Nanobody variants against a D-alanyl-D-alanine dipeptidase

Target, a D-alanyl-D-alanine dipeptidase from the Terrabacteria group: MILLSDKRIQEVKCIDNKERILSLRNKHEKILIDETRNQISSKSDLFCYARESVINKLIKATDYLPYGYKFLIKEAYRPLSRQKKSFEEAFEEYKKQYPMKNDNEIYDLTCQYVAPVKVAGHPTGGAIDITLLKDGIEVNMGTEFNDIPIEPENLTYLYSTYISNKVKENRKILISCMENVGFENYPTEWWHWSYGDCYFAFLNNRDAFYGPVAENEI

Starting nanobody: EVQLVESGGGLVQPGGSLTLSCAASGFTVSDYYSAWYRQAPGKKRELVAGIRKDGRIYYMDSVKGRFTISRDNAKNSVYLQMNSLRAEDTAVYYCATLYSLEGGSYGRIPIWLWGQGTLVTVSS

The two are predicted to dock like this:
């Protein structure tokens, strides 16, 4: 399992291709937005924005949805300033809580919950946090969105062996949709899928073509 | 100030029973994941049983059917009922909660809270 704290991901070259970042709203009848935002920390009005190719891939992914299913977008673009502040706050708090740990240990701990700025996918417009609706009701994915993994079960892991067969079936629907159009999953978060960012690029043996974008450039 | 305090450890004969208690203060324990861990001499700390916010329960294989985790919201406490105790259950038992600090603009920051531990000795 390859995590965002892996130094090889931090070494991925990124040359942003300047692709437009646009709203996911009203792009397809099967792509809905969670406008409550009650499960995300960002308060940005751009939370449902993504790279144009990401939007086009998601539209194509709707062809793989079974009857009665729709996508529900929880978060896409996250402002770089928010990501940086979130990481710094968590790092400093863990440093206070664990004074015997060195900075590398605190960094690794922080990365379990907050992606480091250099490699975070959401500030690039290349990552989306996504679940499914069936007949208007959120599908049981085995955890809530943004839940925290707890060993040994690690129920947020896409392929946790501790999830029920029904949850495995439900996750397979999402996996089929997203993989058929070329997204990569972050394996500790069943909801997190990306294209063009550093994590995607590392898995595909190439340079990243989506870099972080400031909210005032969108 | 948030705190966890264990009690109920002691010396017991094989086949005996003990109830461990964990009193939480400074936060509502049922809002979070709580667990009992144990550490025998020379071994790493291991998860014994856990109870999630929604009530789902996990047990390690060697204690299934013998141990029961529960919580009492009125007493803000978590319990471990240990029956049919064996020598291999001898360890220091720790209560733990995956608590959240409310951060500034970020929101929640998850942290593990630990009690000081209570010794359980299973010996004839």
């Amino acid at each position: 399992m390859i995590l965002l704290s892996d130094k090889r991901i931090q070494e991925v070259k990124c040359i942003d291709n300047k692709e437009r970042i646009l709203s996911l709203r009203n792009k397809h009848e099967k792509i809905l937005i969670d406008e409550t935002r009650n499960q995300i920390s960002s308060k940005s009005d751009l939370f449902c924005y993504a790279r144009e190719s990401v939007i086009n891939k998601l539209i194509k992914a709707t062809d793989y949805l079974p009857y009665g299913y729709k996508f529900l977008i929880k978060e896409a673009y996250r402002p770089l300033s928010r990501q940086k502040k979130s990481f710094e706050e968590a790092f400093e708090e863990y440093k206070k809580q664990y004074p015997m740990k060195n900075d590398n240990e605190i960094y690794d701990l922080t990365c379990q919950y907050v992606a480091p700025v250099k490699v975070a996918g959401h500030p690039t417009g290349g990552a989306i946090d996504i679940t499914l609706l069936k007949d208007g009701i959120e599908v049981n994915m085995g955890t809530e969105f943004n839940d925290i993994p707890i060993e040994p079960e690690n129920l947020t892991y896409l392929y946790s062996t501790y999830i029920s067969n029904k949850v495995k079936e439900n996750r397979k629907i999402l996996i089929s949709c997203m993989e058929n159009v070329g997204f990569e999953n972050y394996p500790t978060e069943w909801w997190h899928w990306s294209y063009g960012d550093c994590y995607f690029a590392f898995l595909n043996n190439r340079d990243a073509f989506y870099g972080p974008v400031a909210e005032n450039e969108i | 100030e948030v705190q966890l305090v264990e009690s109920g450890g002691g010396l017991v004969q094989p086949g005996g029973s003990l109830t461990l208690s964990c009193a939480a203060s400074g936060f509502t324990v049922s809002d979070y994941y709580s667990a009992w861990y144990r550490q025998a001499p020379g071994k790493k700390r291991e998860l014994v049983a856990g109870i999630r916010k929604d009530g789902r329960i996990y047990y390690m294989d060697s204690v299934k059917g013998r141990f029961t985790i529960s919580r009492d919201n009125a007493k803000n406490s978590v319990y471990l009922q240990m029956n049919s105790l064996r020598a291999e259950d001898t360890a220091v038992y720790y209560c733990a909660t995956l608590y959240s600090l409310e951060g500034g603009s970020y929101g929640r920051i998850p942290i593990w809270l630990w009690g000081q531990g209570t010794l359980v000795t299973v010996s004839s």

The site had two parts. Target helices presented Lys85, Glu89, Ala90, Glu93, Tyr94, Gln97 and Tyr113 to the binder's CDR3. A target loop, with hydrophobic Ile148, Ile150 and Leu155 around acidic Glu151 and Glu153, met all three CDRs.

Nothing here was measured: the structures were predicted, and every binding outcome was inferred from them. Each step made one replacement in the parent, the best binder up to that point. Residues are numbered sequentially along each chain, without an antibody scheme.

Step 1. Pro110 to Tyr replaced a CDR3 residue that lay against target Tyr113 and Ile148 and made a backbone hydrogen bond to Tyr94. The change was predicted to be damaging. Tyrosine kept only the Ile148 contact, and the binder shifted, gaining framework contacts while losing several in CDR2. The compact, rigid proline probably helped seat CDR3.

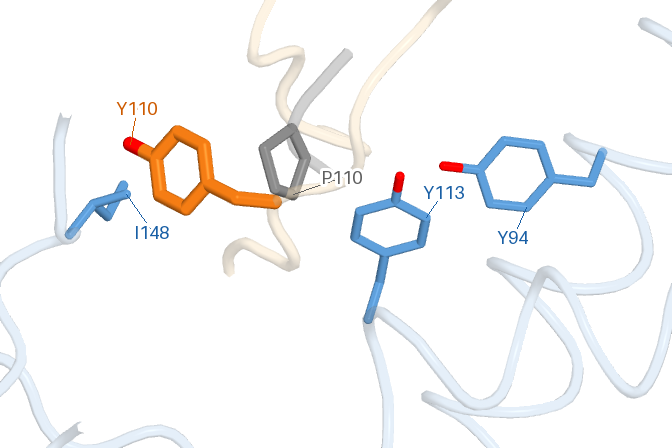
Pro110 to Tyr, with the old side chain in gray, the new one in orange, and target Tyr94, Tyr113 and Ile148 in blue. Only one of the repeated predictions is pictured each time, with dashes for its possible hydrogen bonds; only those that persist from model to model count as bonds in the text.

Step 2. Tyr106 to Gly removed a CDR3 ring that rested on target Ser41. The variant was expected to be a stronger binder and became the parent. Glycine had no lasting target contact, so the benefit may have come from shedding awkward bulk or letting the loop turn more easily.

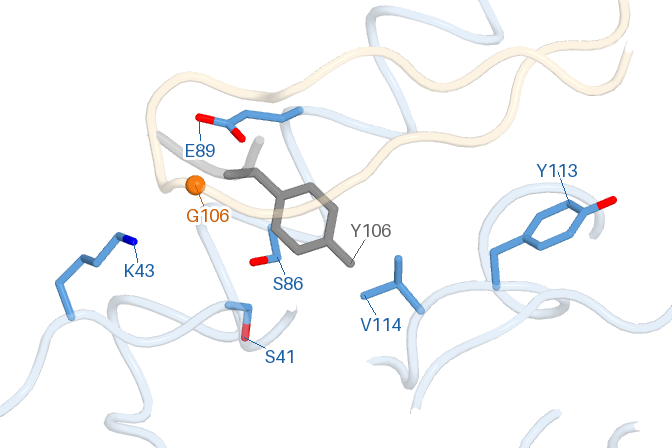
Tyr106 to Gly, with target residues including Ser41, Ser86 and Glu89.

Step 3. Arg52 to Phe changed a CDR2 residue that formed a salt bridge with target Glu153 and touched Leu155. A much weaker binder was expected. The ring lay against target Ile150 and Glu153, while binder Arg56 took up the salt bridge. Phenylalanine cannot donate a hydrogen bond, which probably made it a poor neighbor for the carboxylate.

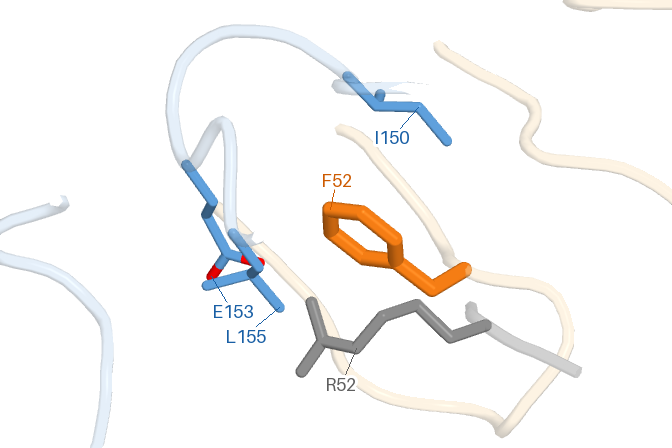
Arg52 to Phe beside target Ile150, Glu153 and Leu155.

Step 4. Arg52 to Tyr replaced the same partner of target Glu153 and Leu155. This was predicted to be advantageous and was carried forward. Tyrosine packed against target Ile150 and Leu155 and hydrogen-bonded to Glu153, and binder Lys53 gained a salt bridge to target Glu144. The comparison with phenylalanine pointed to the hydroxyl, which apparently let a ring cover the hydrophobic patch while still satisfying the acid.

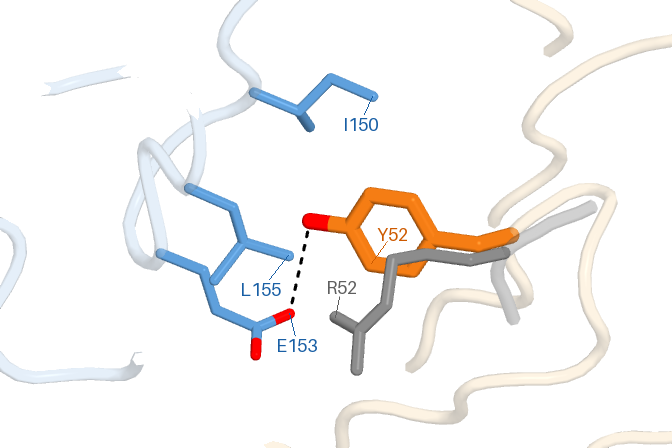
Arg52 to Tyr beside target Ile150, Glu153 and Leu155.

Step 5. Arg108 to Pro altered a CDR3 position with no consistent target contact. The replacement was predicted to be severely damaging. Proline made no stable contact either, but the binder moved, and its contacts with target Lys85, Glu144 and Leu155 were lost. Proline's restricted backbone may have bent CDR3 out of shape.

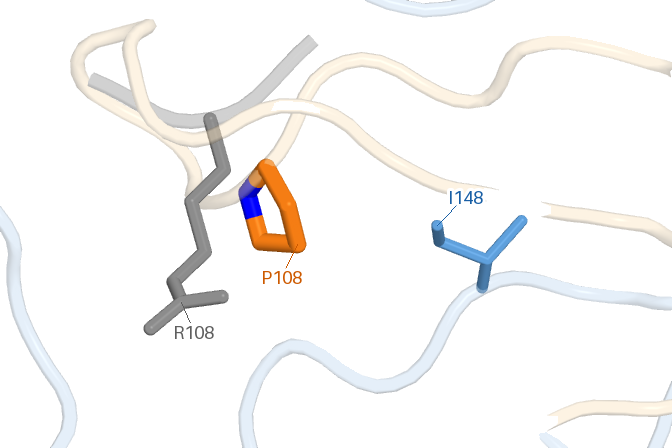
Arg108 to Pro, shown with target Ile148.

Step 6. Gly103 to Glu added a side chain where CDR3 only grazed target Glu89. It was predicted to be tolerated, with no clear gain, and the parent stayed. The glutamate touched target Glu89 and brought like charge near both Glu89 and Glu93, while binder Gly104 lost its backbone hydrogen bond to Glu89. The added packing may have offset these costs.

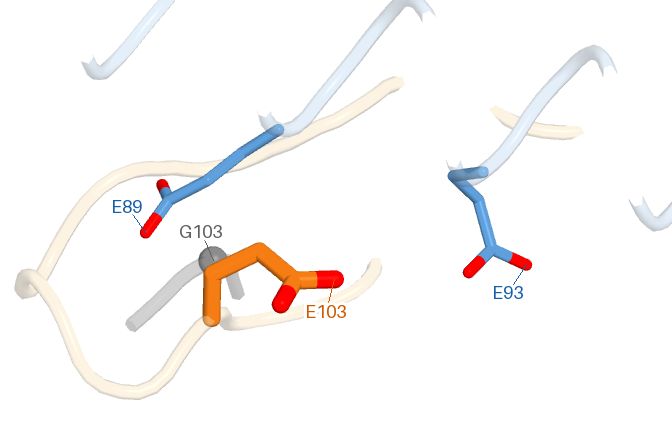
Gly103 to Glu near target Glu89 and Glu93.

Step 7. Ile109 to Trp enlarged a CDR3 residue nestled against target Glu89, Ala90, Glu93 and Tyr94. The result was expected to be a weaker binder. Tryptophan reached the same residues, so the contacts alone did not explain the loss. Its flat ring may have fitted the helix less well than branched isoleucine.

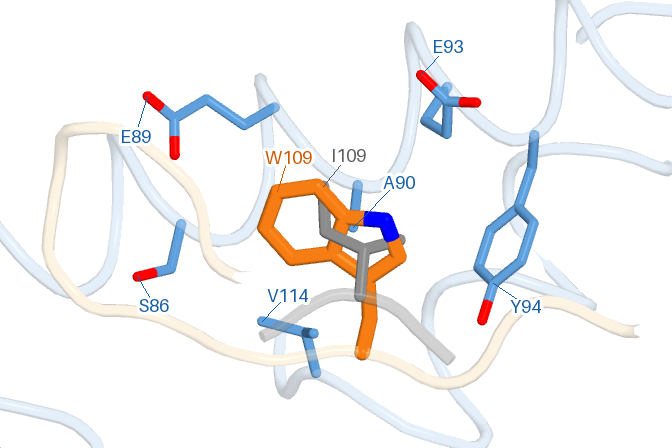
Ile109 to Trp, with target residues including Glu89, Ala90, Glu93 and Tyr94.

Step 8. Tyr33 to Arg exchanged the CDR1 ring lying on target Ile150 for a charged side chain. This was predicted to be highly damaging. The binder could no longer be placed reliably, leaving its new contacts unknown. A plausible cause was the arrival of charge on a hydrophobic patch that the ring had covered.

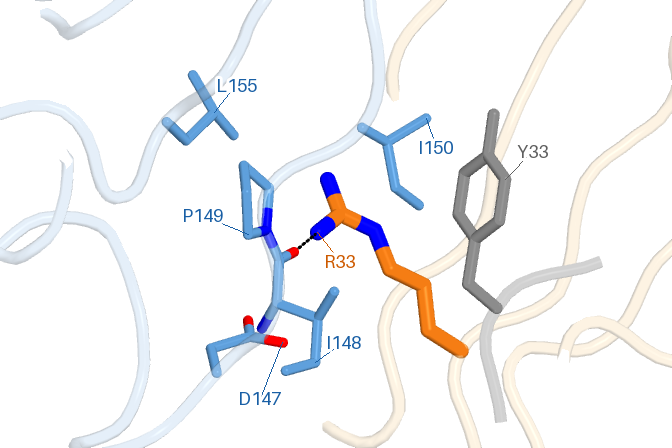
Tyr33 to Arg, with target residues including Ile148, Ile150 and Leu155.

Step 9. Ile109 to Tyr put another aromatic residue at the position facing target Glu89, Ala90, Glu93 and Tyr94. The prediction was a far weaker binder. Tyrosine lost the Glu89 contact, and binder Arg56 and Tyr58 lost their packing on target Leu155 and Glu153, respectively. Since the larger tryptophan had cost less, shape or polarity probably mattered more than size alone.

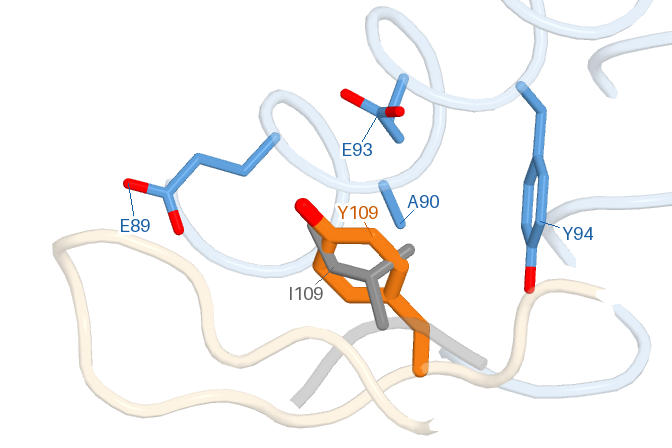
Ile109 to Tyr against target Glu89, Ala90, Glu93 and Tyr94.

Step 10. Tyr58 to Arg replaced a CDR2 ring that leaned on target Pro152 and Glu153. The change was predicted to be strongly damaging. Arginine nevertheless kept both contacts, adding a salt bridge to target Glu153 and a hydrogen bond to the Glu151 backbone, although binder Arg56 left target Leu155. These contacts did not account for so large a loss; perhaps the new polar bonds were worth less than the ring's fit against proline.

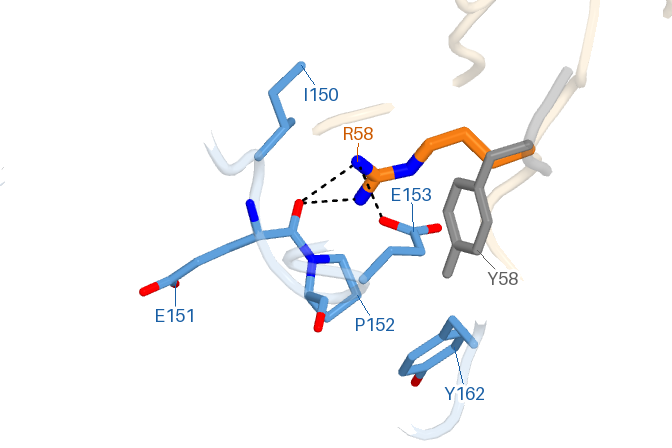
Tyr58 to Arg, with target residues including Glu151, Pro152 and Glu153.

Step 11. Tyr52 to Met removed the ring that spanned target Ile150 and Leu155 and bonded to Glu153. This variant was expected to be a much weaker binder. Methionine only brushed those residues, and binder Lys53 lost its salt bridge to target Glu144. As with phenylalanine, hydrophobicity without a hydrogen-bond donor seemed insufficient.

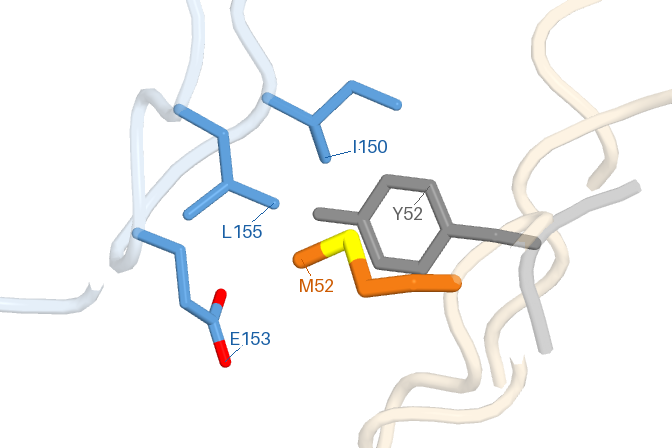
Tyr52 to Met beside target Ile150, Glu153 and Leu155.

Step 12. Arg56 to Gln neutralized a CDR2 residue resting on target Leu155. Predicted binding was about the same, so the replacement was tolerated but not kept. Glutamine made only glancing contact with target Gly142 and Leu155, suggesting that arginine's charge and packing had contributed little in this parent.

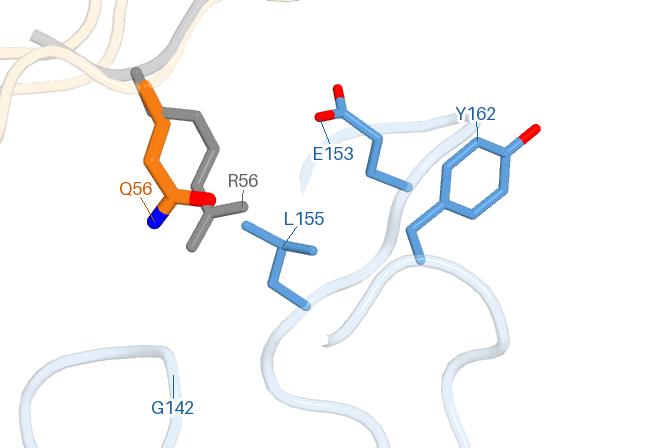
Arg56 to Gln, shown with target Gly142, Glu153, Leu155 and Tyr162.

Step 13. Asp54 to Asn took a negative charge from a CDR2 position with no persistent target contact. Predicted to be advantageous, it entered the parent. Asparagine also stayed clear of the target. Elsewhere, binder Ser105 gained a hydrogen bond to target Arg82, and binder Lys53 lost its salt bridge to target Glu144. No direct contact explained the gain, though less negative charge may have suited the acidic target loop.

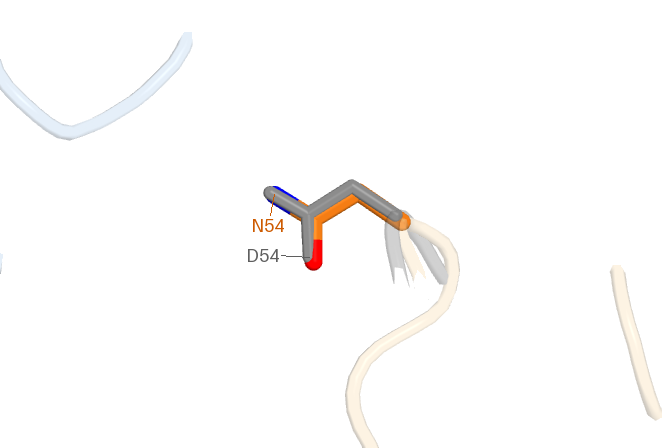
Asp54 to Asn, with no target residue near enough to be drawn.

Step 14. Ile109 to Gly deleted the side chain that met target Glu89, Ala90, Glu93 and Tyr94. A far weaker binder was predicted. Glycine merely skimmed target Val114, and the nanobody shifted, forming some new contacts while its Leu101 and Ser105 lost others. Isoleucine probably anchored CDR3 on the helix.

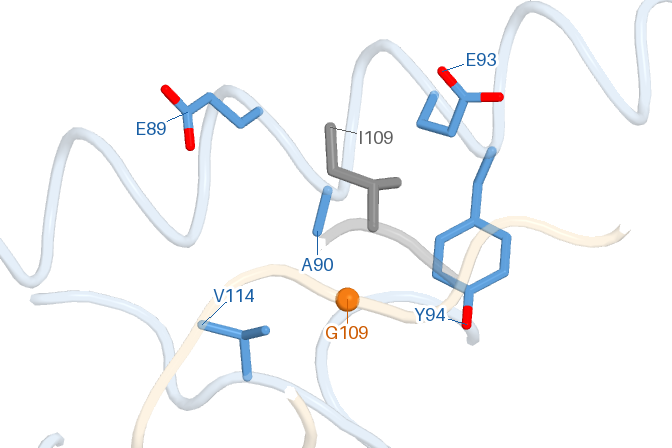
Ile109 to Gly, with target Glu89, Ala90, Glu93, Tyr94 and Val114.

Step 15. Leu98 to Trp enlarged a CDR3 residue in contact with target Ile148 and Ile150. The replacement was predicted to be damaging. Tryptophan kept Ile148 and reached target Tyr113 but lost Ile150, suggesting that leucine better matched the pair of isoleucines.

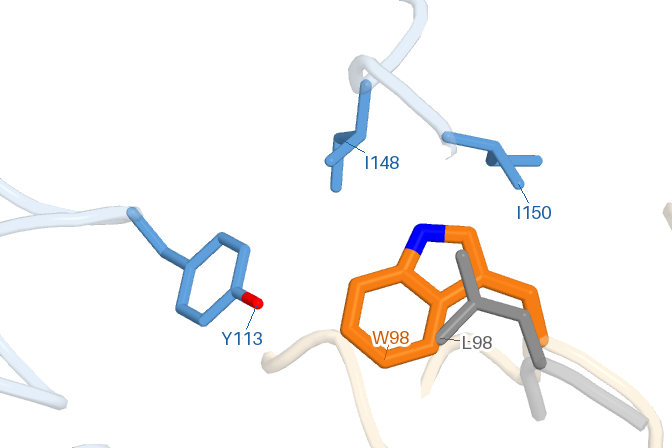
Leu98 to Trp beside target Tyr113, Ile148 and Ile150.

The best design was the parent from step 13, which combined Tyr106 to Gly, Arg52 to Tyr and Asp54 to Asn. It was expected to be a much stronger binder than the start, and its interface was predicted with confidence.

Final nanobody: EVQLVESGGGLVQPGGSLTLSCAASGFTVSDYYSAWYRQAPGKKRELVAGIYKNGRIYYMDSVKGRFTISRDNAKNSVYLQMNSLRAEDTAVYYCATLYSLEGGSGGRIPIWLWGQGTLVTVSS

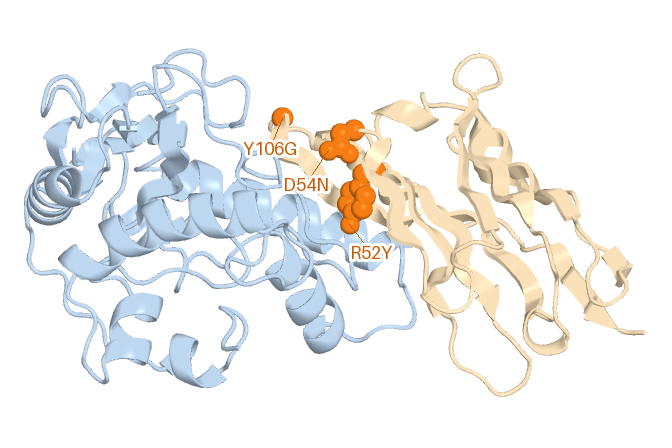
The final complex, with the target in pale blue, the binder in pale orange and the side chains that differ from the start as orange spheres.

On the target loop, the predictions favored hydrophobic cover together with a polar partner for Glu153. Binder Tyr52 supplied both, while Tyr33, Tyr58 and Leu98 covered target Ile148, Ile150 and Pro152 between them. On the helices, they favored a branched aliphatic residue at binder position 109 and proline at 110. Binder Leu101, Gly104, Ser105 and Ile111 added contacts there but were never varied. Away from direct contact, glycine was preferred to tyrosine at 106, and asparagine to aspartate at 54.

The predictions argued against nonpolar side chains at binder position 52, arginine at 33 or 58 despite the nearby acids, aromatic rings at 98, 109 or 110, glycine at 109, and proline at 108.